# Mutating a minibinder against a Bacillus helix-turn-helix regulator

The target is a helix-turn-helix transcriptional regulator from the Bacillus cereus group.

Target sequence: MNLLDINILRLPLNKQLVIKRLLSEDSQTFVAEKLNTSQNTISLFESGKAGIPDKSYAELIRYLYSDGTGESDAK

Starting binder sequence: SREMVRIVARAFGVDPREFADILREDGEVLDAYHAFAGTLEALRNPAEGELDRLFNRLVRLIHPVNRLLRRARARRQ

Structure prediction before any mutation:
């Protein structure tokens, strides 16, 4: 599923992450591993209480907008 | 619309043809689909101040839709 198809791009990134994660049935821990950060960071980001580290931004974009075309999920 | 049915099917990881069949066969899934799709449509052009409410509604609908889909798909096997 590509979030661009359902026009939720108007939501802030933290809310987009909640939706994508729940539809994918992924845990916050799994997302933290893909984003090279901690589960606590993901929890605070999703609730709007903190940002994510700059180092995790590229992987966040990949998680939100990649259909899994050939890339590793370990990142 | 047919496009919305495809979008929602892909969002929940279900083949669009199977999803369309389920919508025709299962009134509970159809009702849940209408609630979810209606919320998605509202998110295209949200009224001022409605963004958080629509987001919360969409999020609350994900688990019920998944539950009903799993049940309907199990019946078809």
């Amino acid at each position: 599923m590509n979030l661009l198809d359902i026009n939720i791009l108007r939501l802030p990134l933290n809310k987009q992450l909640v939706i994508k994660r729940l539809l994918s049935e992924d845990s916050q821990t799994f997302v933290a591993e893909k984003l090279n950060t901690s589960q606590n960071t993901i929890s605070l980001f999703e609730s709007g209480k903190a940002g994510i580290p700059d180092k995790s931004y590229a992987e966040l974009i990949r998680y939100l907008y990649s259909d899994g075309t050939g890339e590793s999920d370990a990142k | 619309s047919r496009e919305m049915v495809r979008i929602v099917a892909r969002a929940f990881g279900v083949d669009p043809r199977e999803f369309a069949d389920i919508l025709r066969e299962d009134g509970e899934v159809l009702d849940a689909y209408h609630a979810f799709a209606g919320t998605l449509e509202a998110l295209r052009n949200p009224a001022e101040g409605e963004l958080d409410r629509l987001f919360n509604r969409l999020v609350r609908l994900i688990h019920p839709v998944n539950r009903l889909l799993r049940r309907a798909r199990a019946r078809r096997q």

All structures and binding outcomes here are computational predictions, and none has been measured.

1. F12D+L51V+D52N is predicted to be strongly deleterious. In the starting binder, Phe12 on helix 1 meets target Leu23, while on helix 4 Leu51 rests against target Leu11 and Asp52 forms a salt bridge with target Lys15. The mutant cannot be placed reliably, plausibly because it compromises both nonpolar contacts and the charge pair. The starting binder remains the parent sequence, the one to which new mutations are applied.

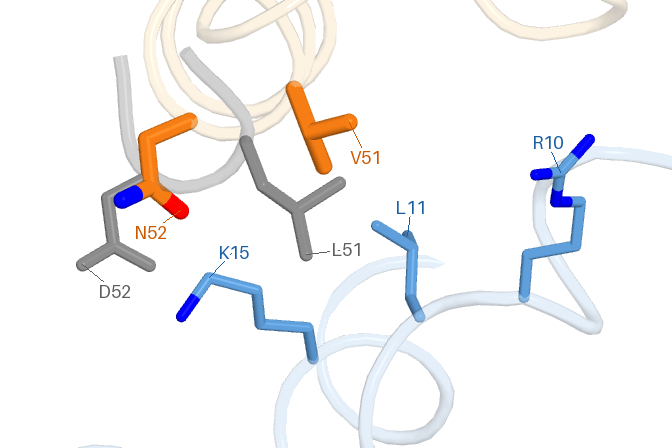
L51V+D52N near target Arg10, Leu11 and Lys15, with old side chains in gray, new ones in orange and target residues in blue. Only one of the repeated predictions is pictured each time, with dashes for its possible hydrogen bonds; only those that persist from model to model count as bonds in the text.

2. I7M+L40V+I62L is predicted to bind much worse than the parent sequence. Binder Met7 keeps the contact with target Ile6 and adds Asp5, position 40 on helix 3 moves from target Ile6 to Leu9, and Leu62 still meets target Leu22 and Leu23. Binder Leu51 also shifts from target Leu11 to Lys15, suggesting that even conservative replacements can unsettle the fit.

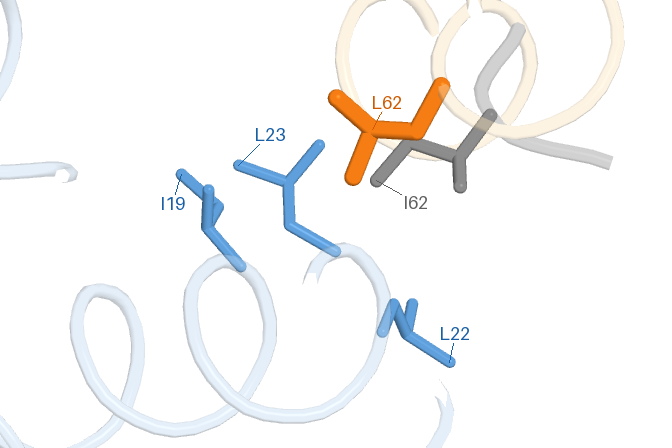
I62L beside target Ile19, Leu22 and Leu23.

3. With A11V+D52N, predicted affinity decreases. Binder Val11 reaches target Leu23, which alanine only grazes, but Asn52 offers target Lys15 a hydrogen bond in place of a salt bridge. The lost charge attraction may outweigh the added packing.

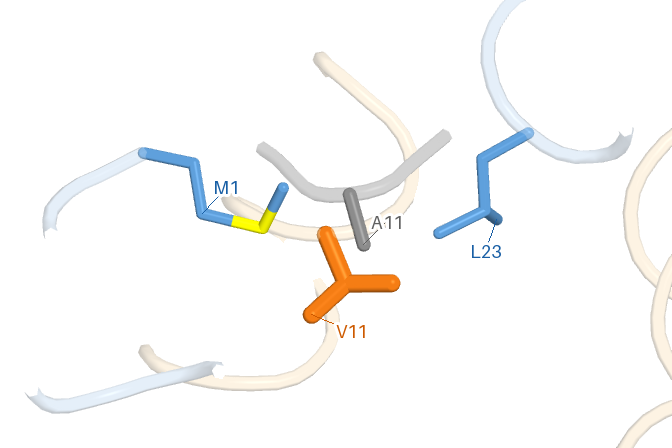
A11V with target Met1 and Leu23.

4. A11Q+L40S+V59P is predicted to be severely damaging, and no dependable binding mode emerges. Binder Ala11 and Val59 make only faint target contacts, whereas Leu40 lies against target Ile6. Serine offers less nonpolar surface there, and proline, lacking a backbone amide hydrogen, may disrupt helix 4.

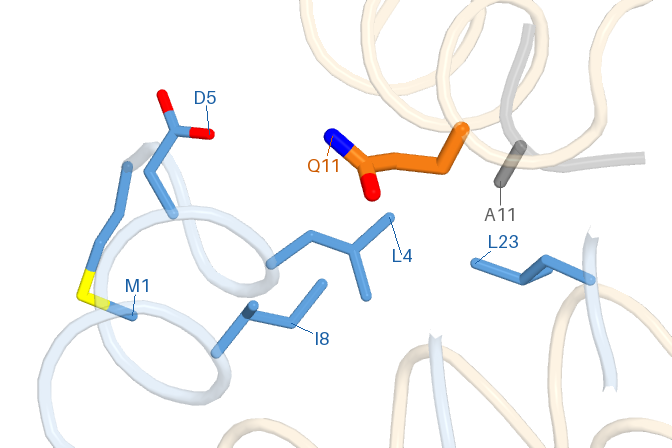
A11Q among target Met1, Leu4, Asp5, Ile8 and Leu23.

5. The predicted effect of I7L+F55I is strongly negative. Binder Phe55 spans target Leu11, Lys15, Val18 and Ile19, but the smaller isoleucine reaches only Leu11 and Lys15. Binder position 7 moves from target Ile6 to Asn2, and Asp52 loses its salt bridge, so the cost may be spread across the interface.

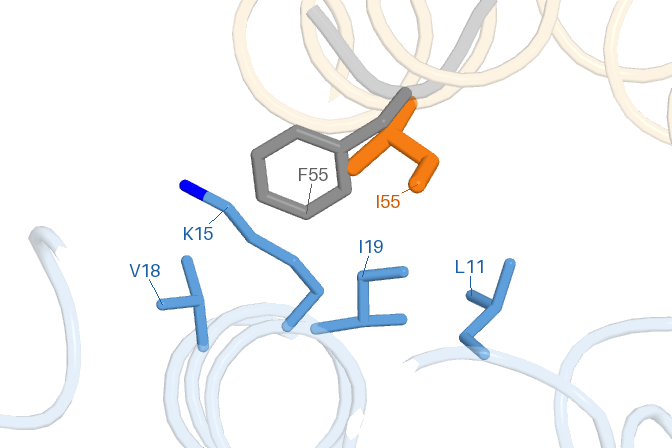
F55I facing target Leu11, Lys15, Val18 and Ile19.

6. Predicted affinity decreases sharply with V59I+I62Y, and the binder's placement becomes uncertain. In the parent sequence, Ile62 fits against target Leu22 and Leu23, while Val59 skims target Val18, Ile19 and Leu22. Enlarging both side chains may crowd this target helix.

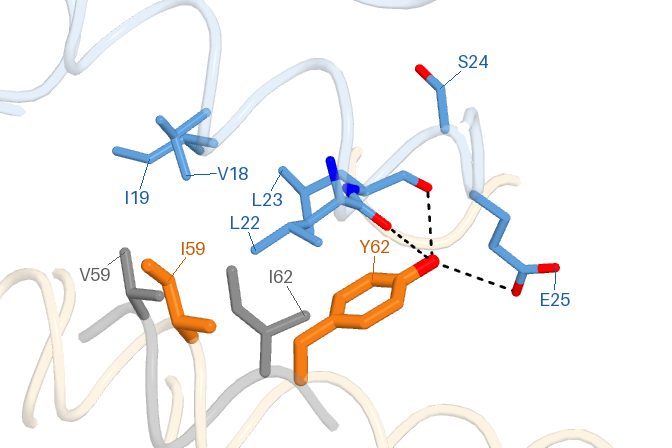
V59I+I62Y near target Val18, Ile19, Leu22 and Leu23.

7. L43M+F55M is predicted to be highly deleterious. Binder Leu43 only brushes the target loop around Ile8 and Leu11, whereas Phe55 makes broad contact. Flexible methionines may fill this space less well, although the modelled complex is too uncertain to show it.

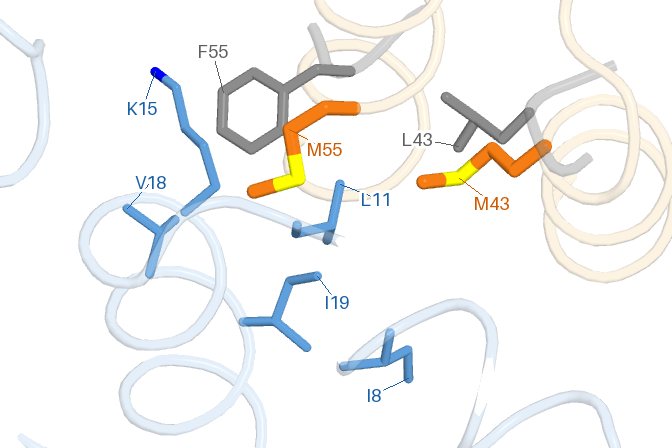
L43M+F55M with target Ile8, Leu11, Lys15, Val18 and Ile19.

8. R10K+A11L+F12Y is predicted to be neutral. Binder Lys10 stays peripheral, Tyr12 preserves the ring contact with target Leu23, and Leu11 engages target Met1, Ile6 and Leu23 more fully than alanine does. Binder Asn66 also gains a hydrogen bond to target Glu25. These extra contacts bring no clear advantage, and the parent sequence is retained.

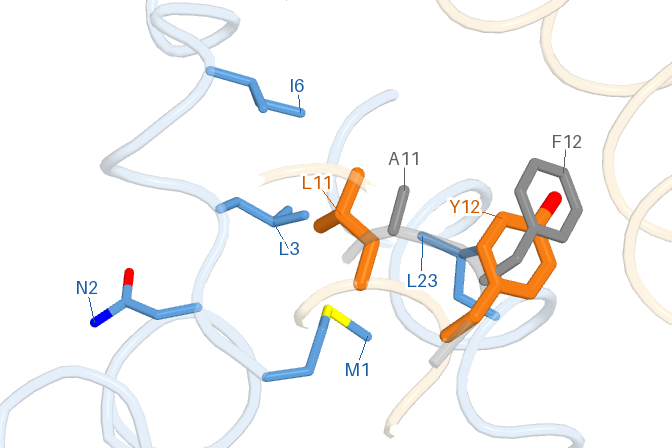
A11L+F12Y beside target Met1, Asn2, Leu3, Ile6 and Leu23.

9. The design L43F+L51F is predicted to bind far worse. Binder Phe51 still rests on target Leu11, and Phe43, like the leucine it replaces, makes only marginal contact. The contacts do not explain so large a loss.

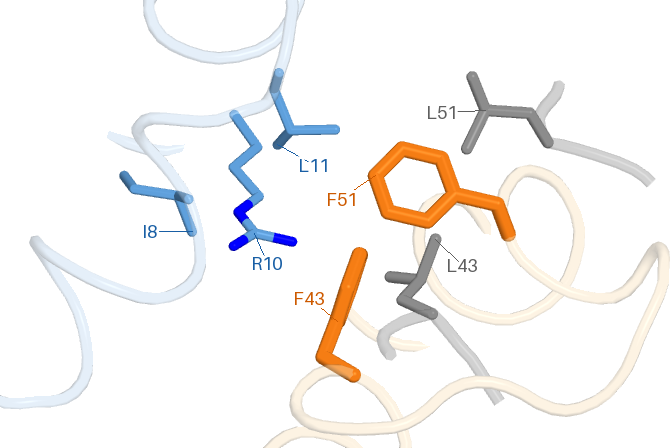
L43F+L51F near target Ile8, Arg10 and Leu11.

10. For D52W+F55I, the predicted effect is strongly negative, with no trustworthy bound structure. The binder gives up both the carboxylate that pairs with target Lys15 and the ring that extends to target Val18 and Ile19. Either loss, or the bulk of tryptophan, could be responsible.

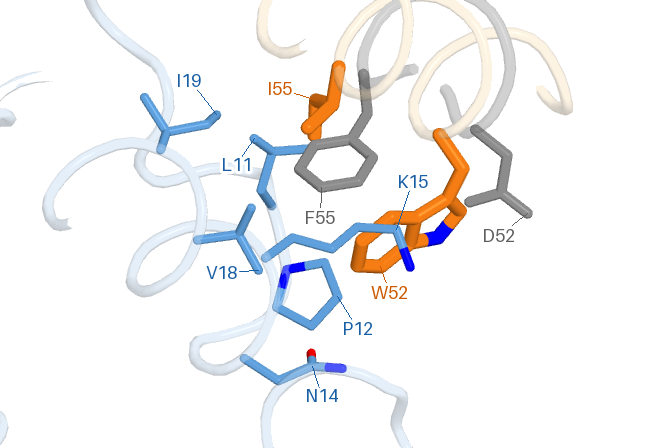
D52W+F55I overlaid on the parent's pose, with target Leu11, Lys15, Val18 and Ile19.

11. F12Y+V59E is predicted to be very damaging and leaves the binding geometry unresolved. Because Tyr12 is tolerated in design 8, suspicion falls on binder Glu59, which would put a charge beside the nonpolar target residues Val18, Ile19 and Leu22. Stripping water from an unpaired carboxylate is generally costly.

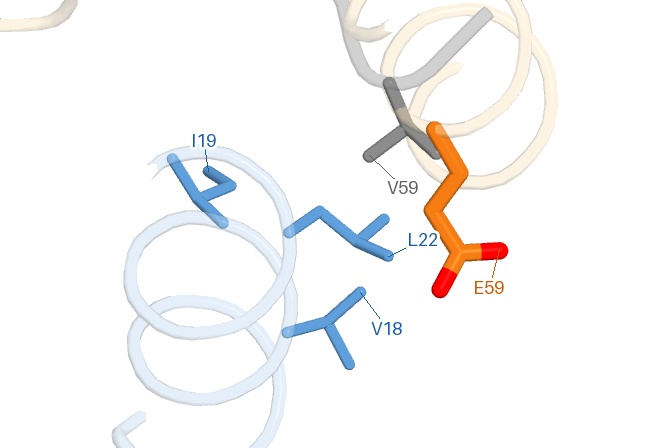
V59E facing target Val18, Ile19 and Leu22.

12. H63Y+N66Q is predicted to be beneficial. Binder Asn66 hardly reaches target Glu25, but glutamine, one methylene longer, lies against it and hydrogen bonds to the backbone of target Leu22 and Leu23. Position 63 has no consistent target contact before or after, so Gln66 is the likelier contributor, though it is not tested alone. This design becomes the parent sequence.

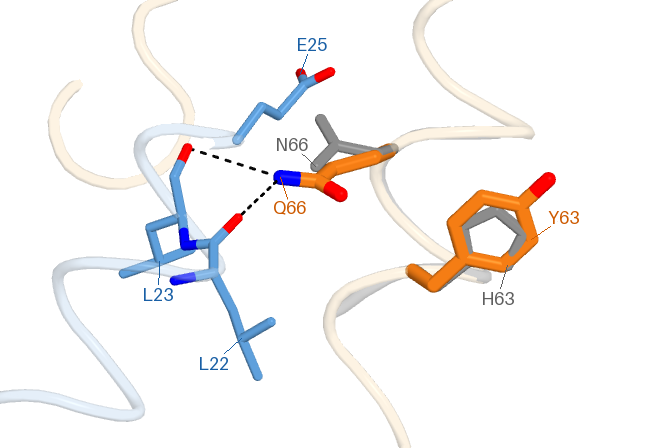
H63Y+N66Q with target Leu22, Leu23 and Glu25.

13. R44P+F55R is predicted to bind much worse than the new parent sequence, and no reliable complex forms. Proline may distort binder helix 3 at Arg44, which in the starting complex makes a backbone hydrogen bond to target Arg10. Binder Arg55 would bring positive charge into a largely nonpolar site beside target Lys15.

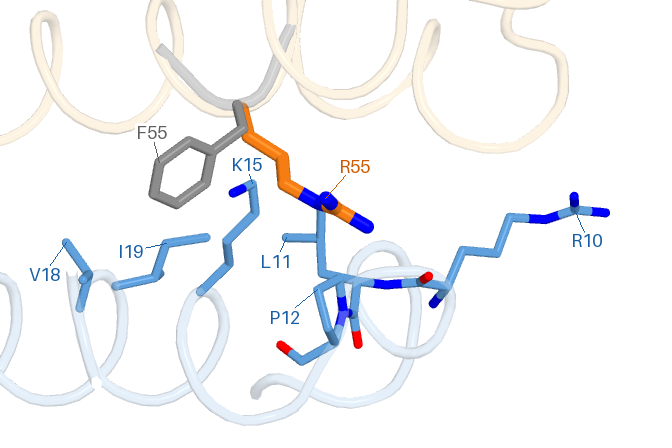
F55R overlaid on the parent's pose, with target Leu11, Lys15, Val18 and Ile19.

14. L40N+N45R+F55V is predicted to be tolerated, with little net change. Binder Val55 falls short of target Val18 and Ile19, and position 45 loses its hydrogen bond to target Arg10. Binder Ile7 also leaves target Ile6, and Asp52 loses its salt bridge. However, Asn40 replaces a leucine that is only marginally engaged in this parent, meeting target Ile6 and forming backbone-mediated hydrogen bonds with target Asn7, while binder Val59 reaches target Ile19. These gains may offset the losses, but the mutations are not carried forward.

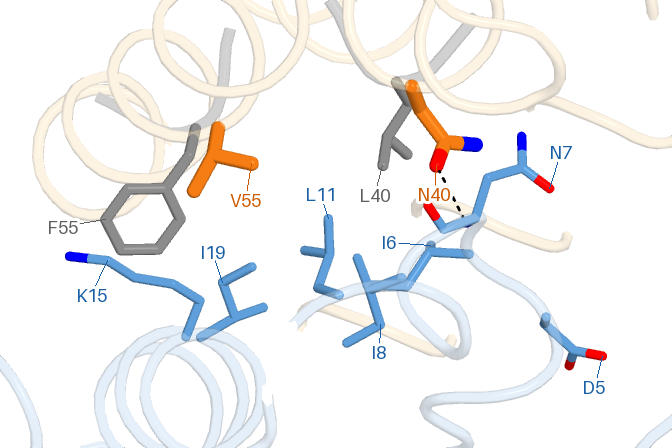
L40N+F55V near target Ile6, Asn7, Leu11, Lys15 and Ile19.

15. Predicted affinity decreases with I7V+A11V. Binder Val11 gains packing against target Ile6 and Leu23, but the shortened Val7 scarcely reaches Ile6, and binder Leu58 loses target Ile19. Added bulk at position 11 apparently fails to make up for these losses.

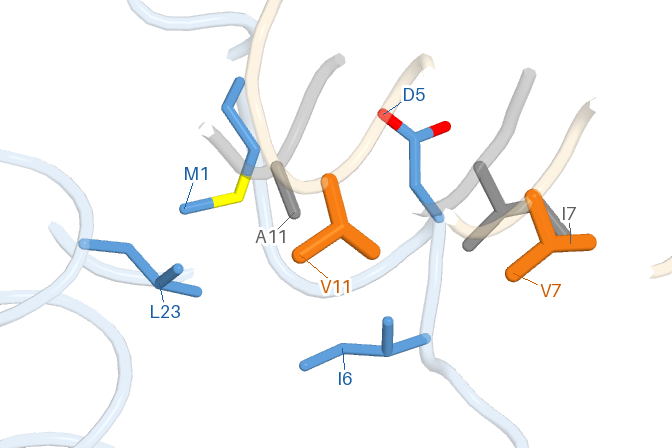
I7V+A11V with target Met1, Asp5, Ile6 and Leu23.

16. A11G+L51N is predicted to be deleterious. Binder position 11 remains marginal, while Asn51 loses the contact that leucine makes with target Leu11. That gap, or glycine's poor helix propensity, could account for the decline.

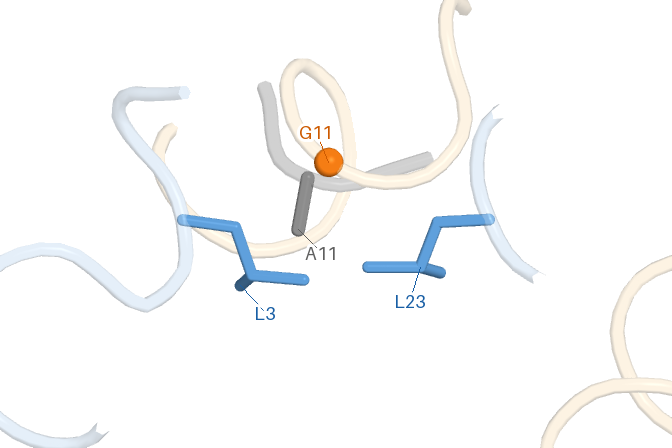
A11G beside target Leu3 and Leu23.

17. With L51E+L58F+Q66R, predicted affinity increases. Binder Glu51 keeps the contact with target Leu11 and adds a salt bridge to target Lys15, while Phe58 takes over leucine's contact with target Ile19. Binder Arg66 retains glutamine's interactions and adds a salt bridge to target Glu25. Elsewhere, target Leu11 loses binder Phe55 but gains Leu43, and binder Arg44 now hydrogen bonds to the backbone of target Asp5 and Ile6. Adding complementary charges while preserving packing plausibly explains the gain, although no mutation is isolated. This design becomes the parent sequence.

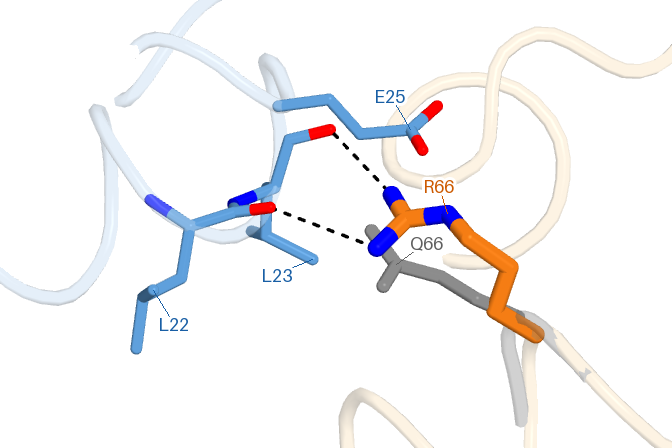
Q66R with target Leu22, Leu23 and Glu25.

18. R10F+R44L+F55W is predicted to be severely damaging, and its bound position cannot be established. Binder Arg10 only grazes target Met1, so the other mutations are likelier causes. Leucine cannot reproduce the side-chain hydrogen bonds of binder Arg44, and tryptophan may be too large for the site formed by target Lys15, Val18 and Ile19.

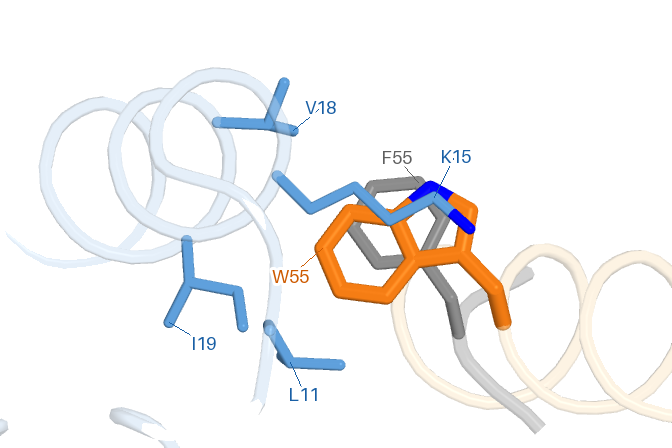
F55W facing target Leu11, Lys15, Val18 and Ile19.

The best overall is design 17, which carries L51E+L58F+H63Y+N66R relative to the starting binder and is predicted to bind far better than it.

Final binder sequence: SREMVRIVARAFGVDPREFADILREDGEVLDAYHAFAGTLEALRNPAEGEEDRLFNRFVRLIYPVRRLLRRARARRQ

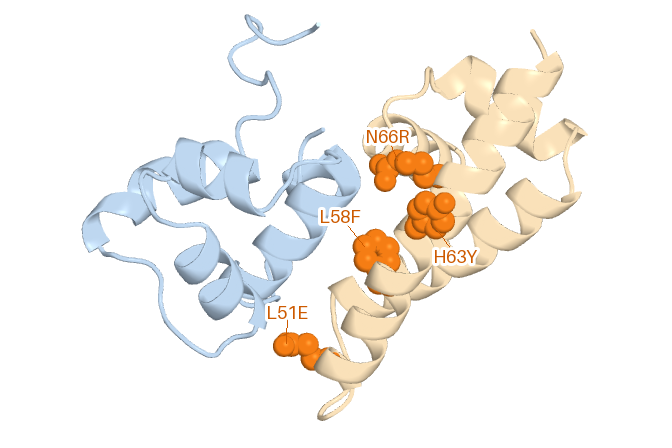
The whole final complex, with the target in pale blue, the binder in pale orange and side chains that differ from the start as orange spheres.

For this target, the predictions favor a nonpolar contact surface bordered by complementary charges. On binder helix 4, aromatic Phe55 and Phe58 and branched Ile62 cover target Val18, Ile19, Leu22 and Leu23. Binder Ile7 and Leu40 add packing against target Ile6, Leu43 against Leu11, and Ala11 and Phe12 against Leu23. Around this core, the models favor acidic side chains at binder positions 51 and 52 for target Lys15, and arginines at 66 and 70 for target Glu25. Long hydrogen bond donors at 44 and 66 also reach the target backbone.

The predictions argue against helical prolines, a charge at binder position 12, 55 or 59, and aromatic bulk at 43, 51 or 62, although each caution is inferred from combined mutations. They also favor keeping Phe55, whose replacement is tolerated only in a design that gains hydrogen bonds and packing elsewhere.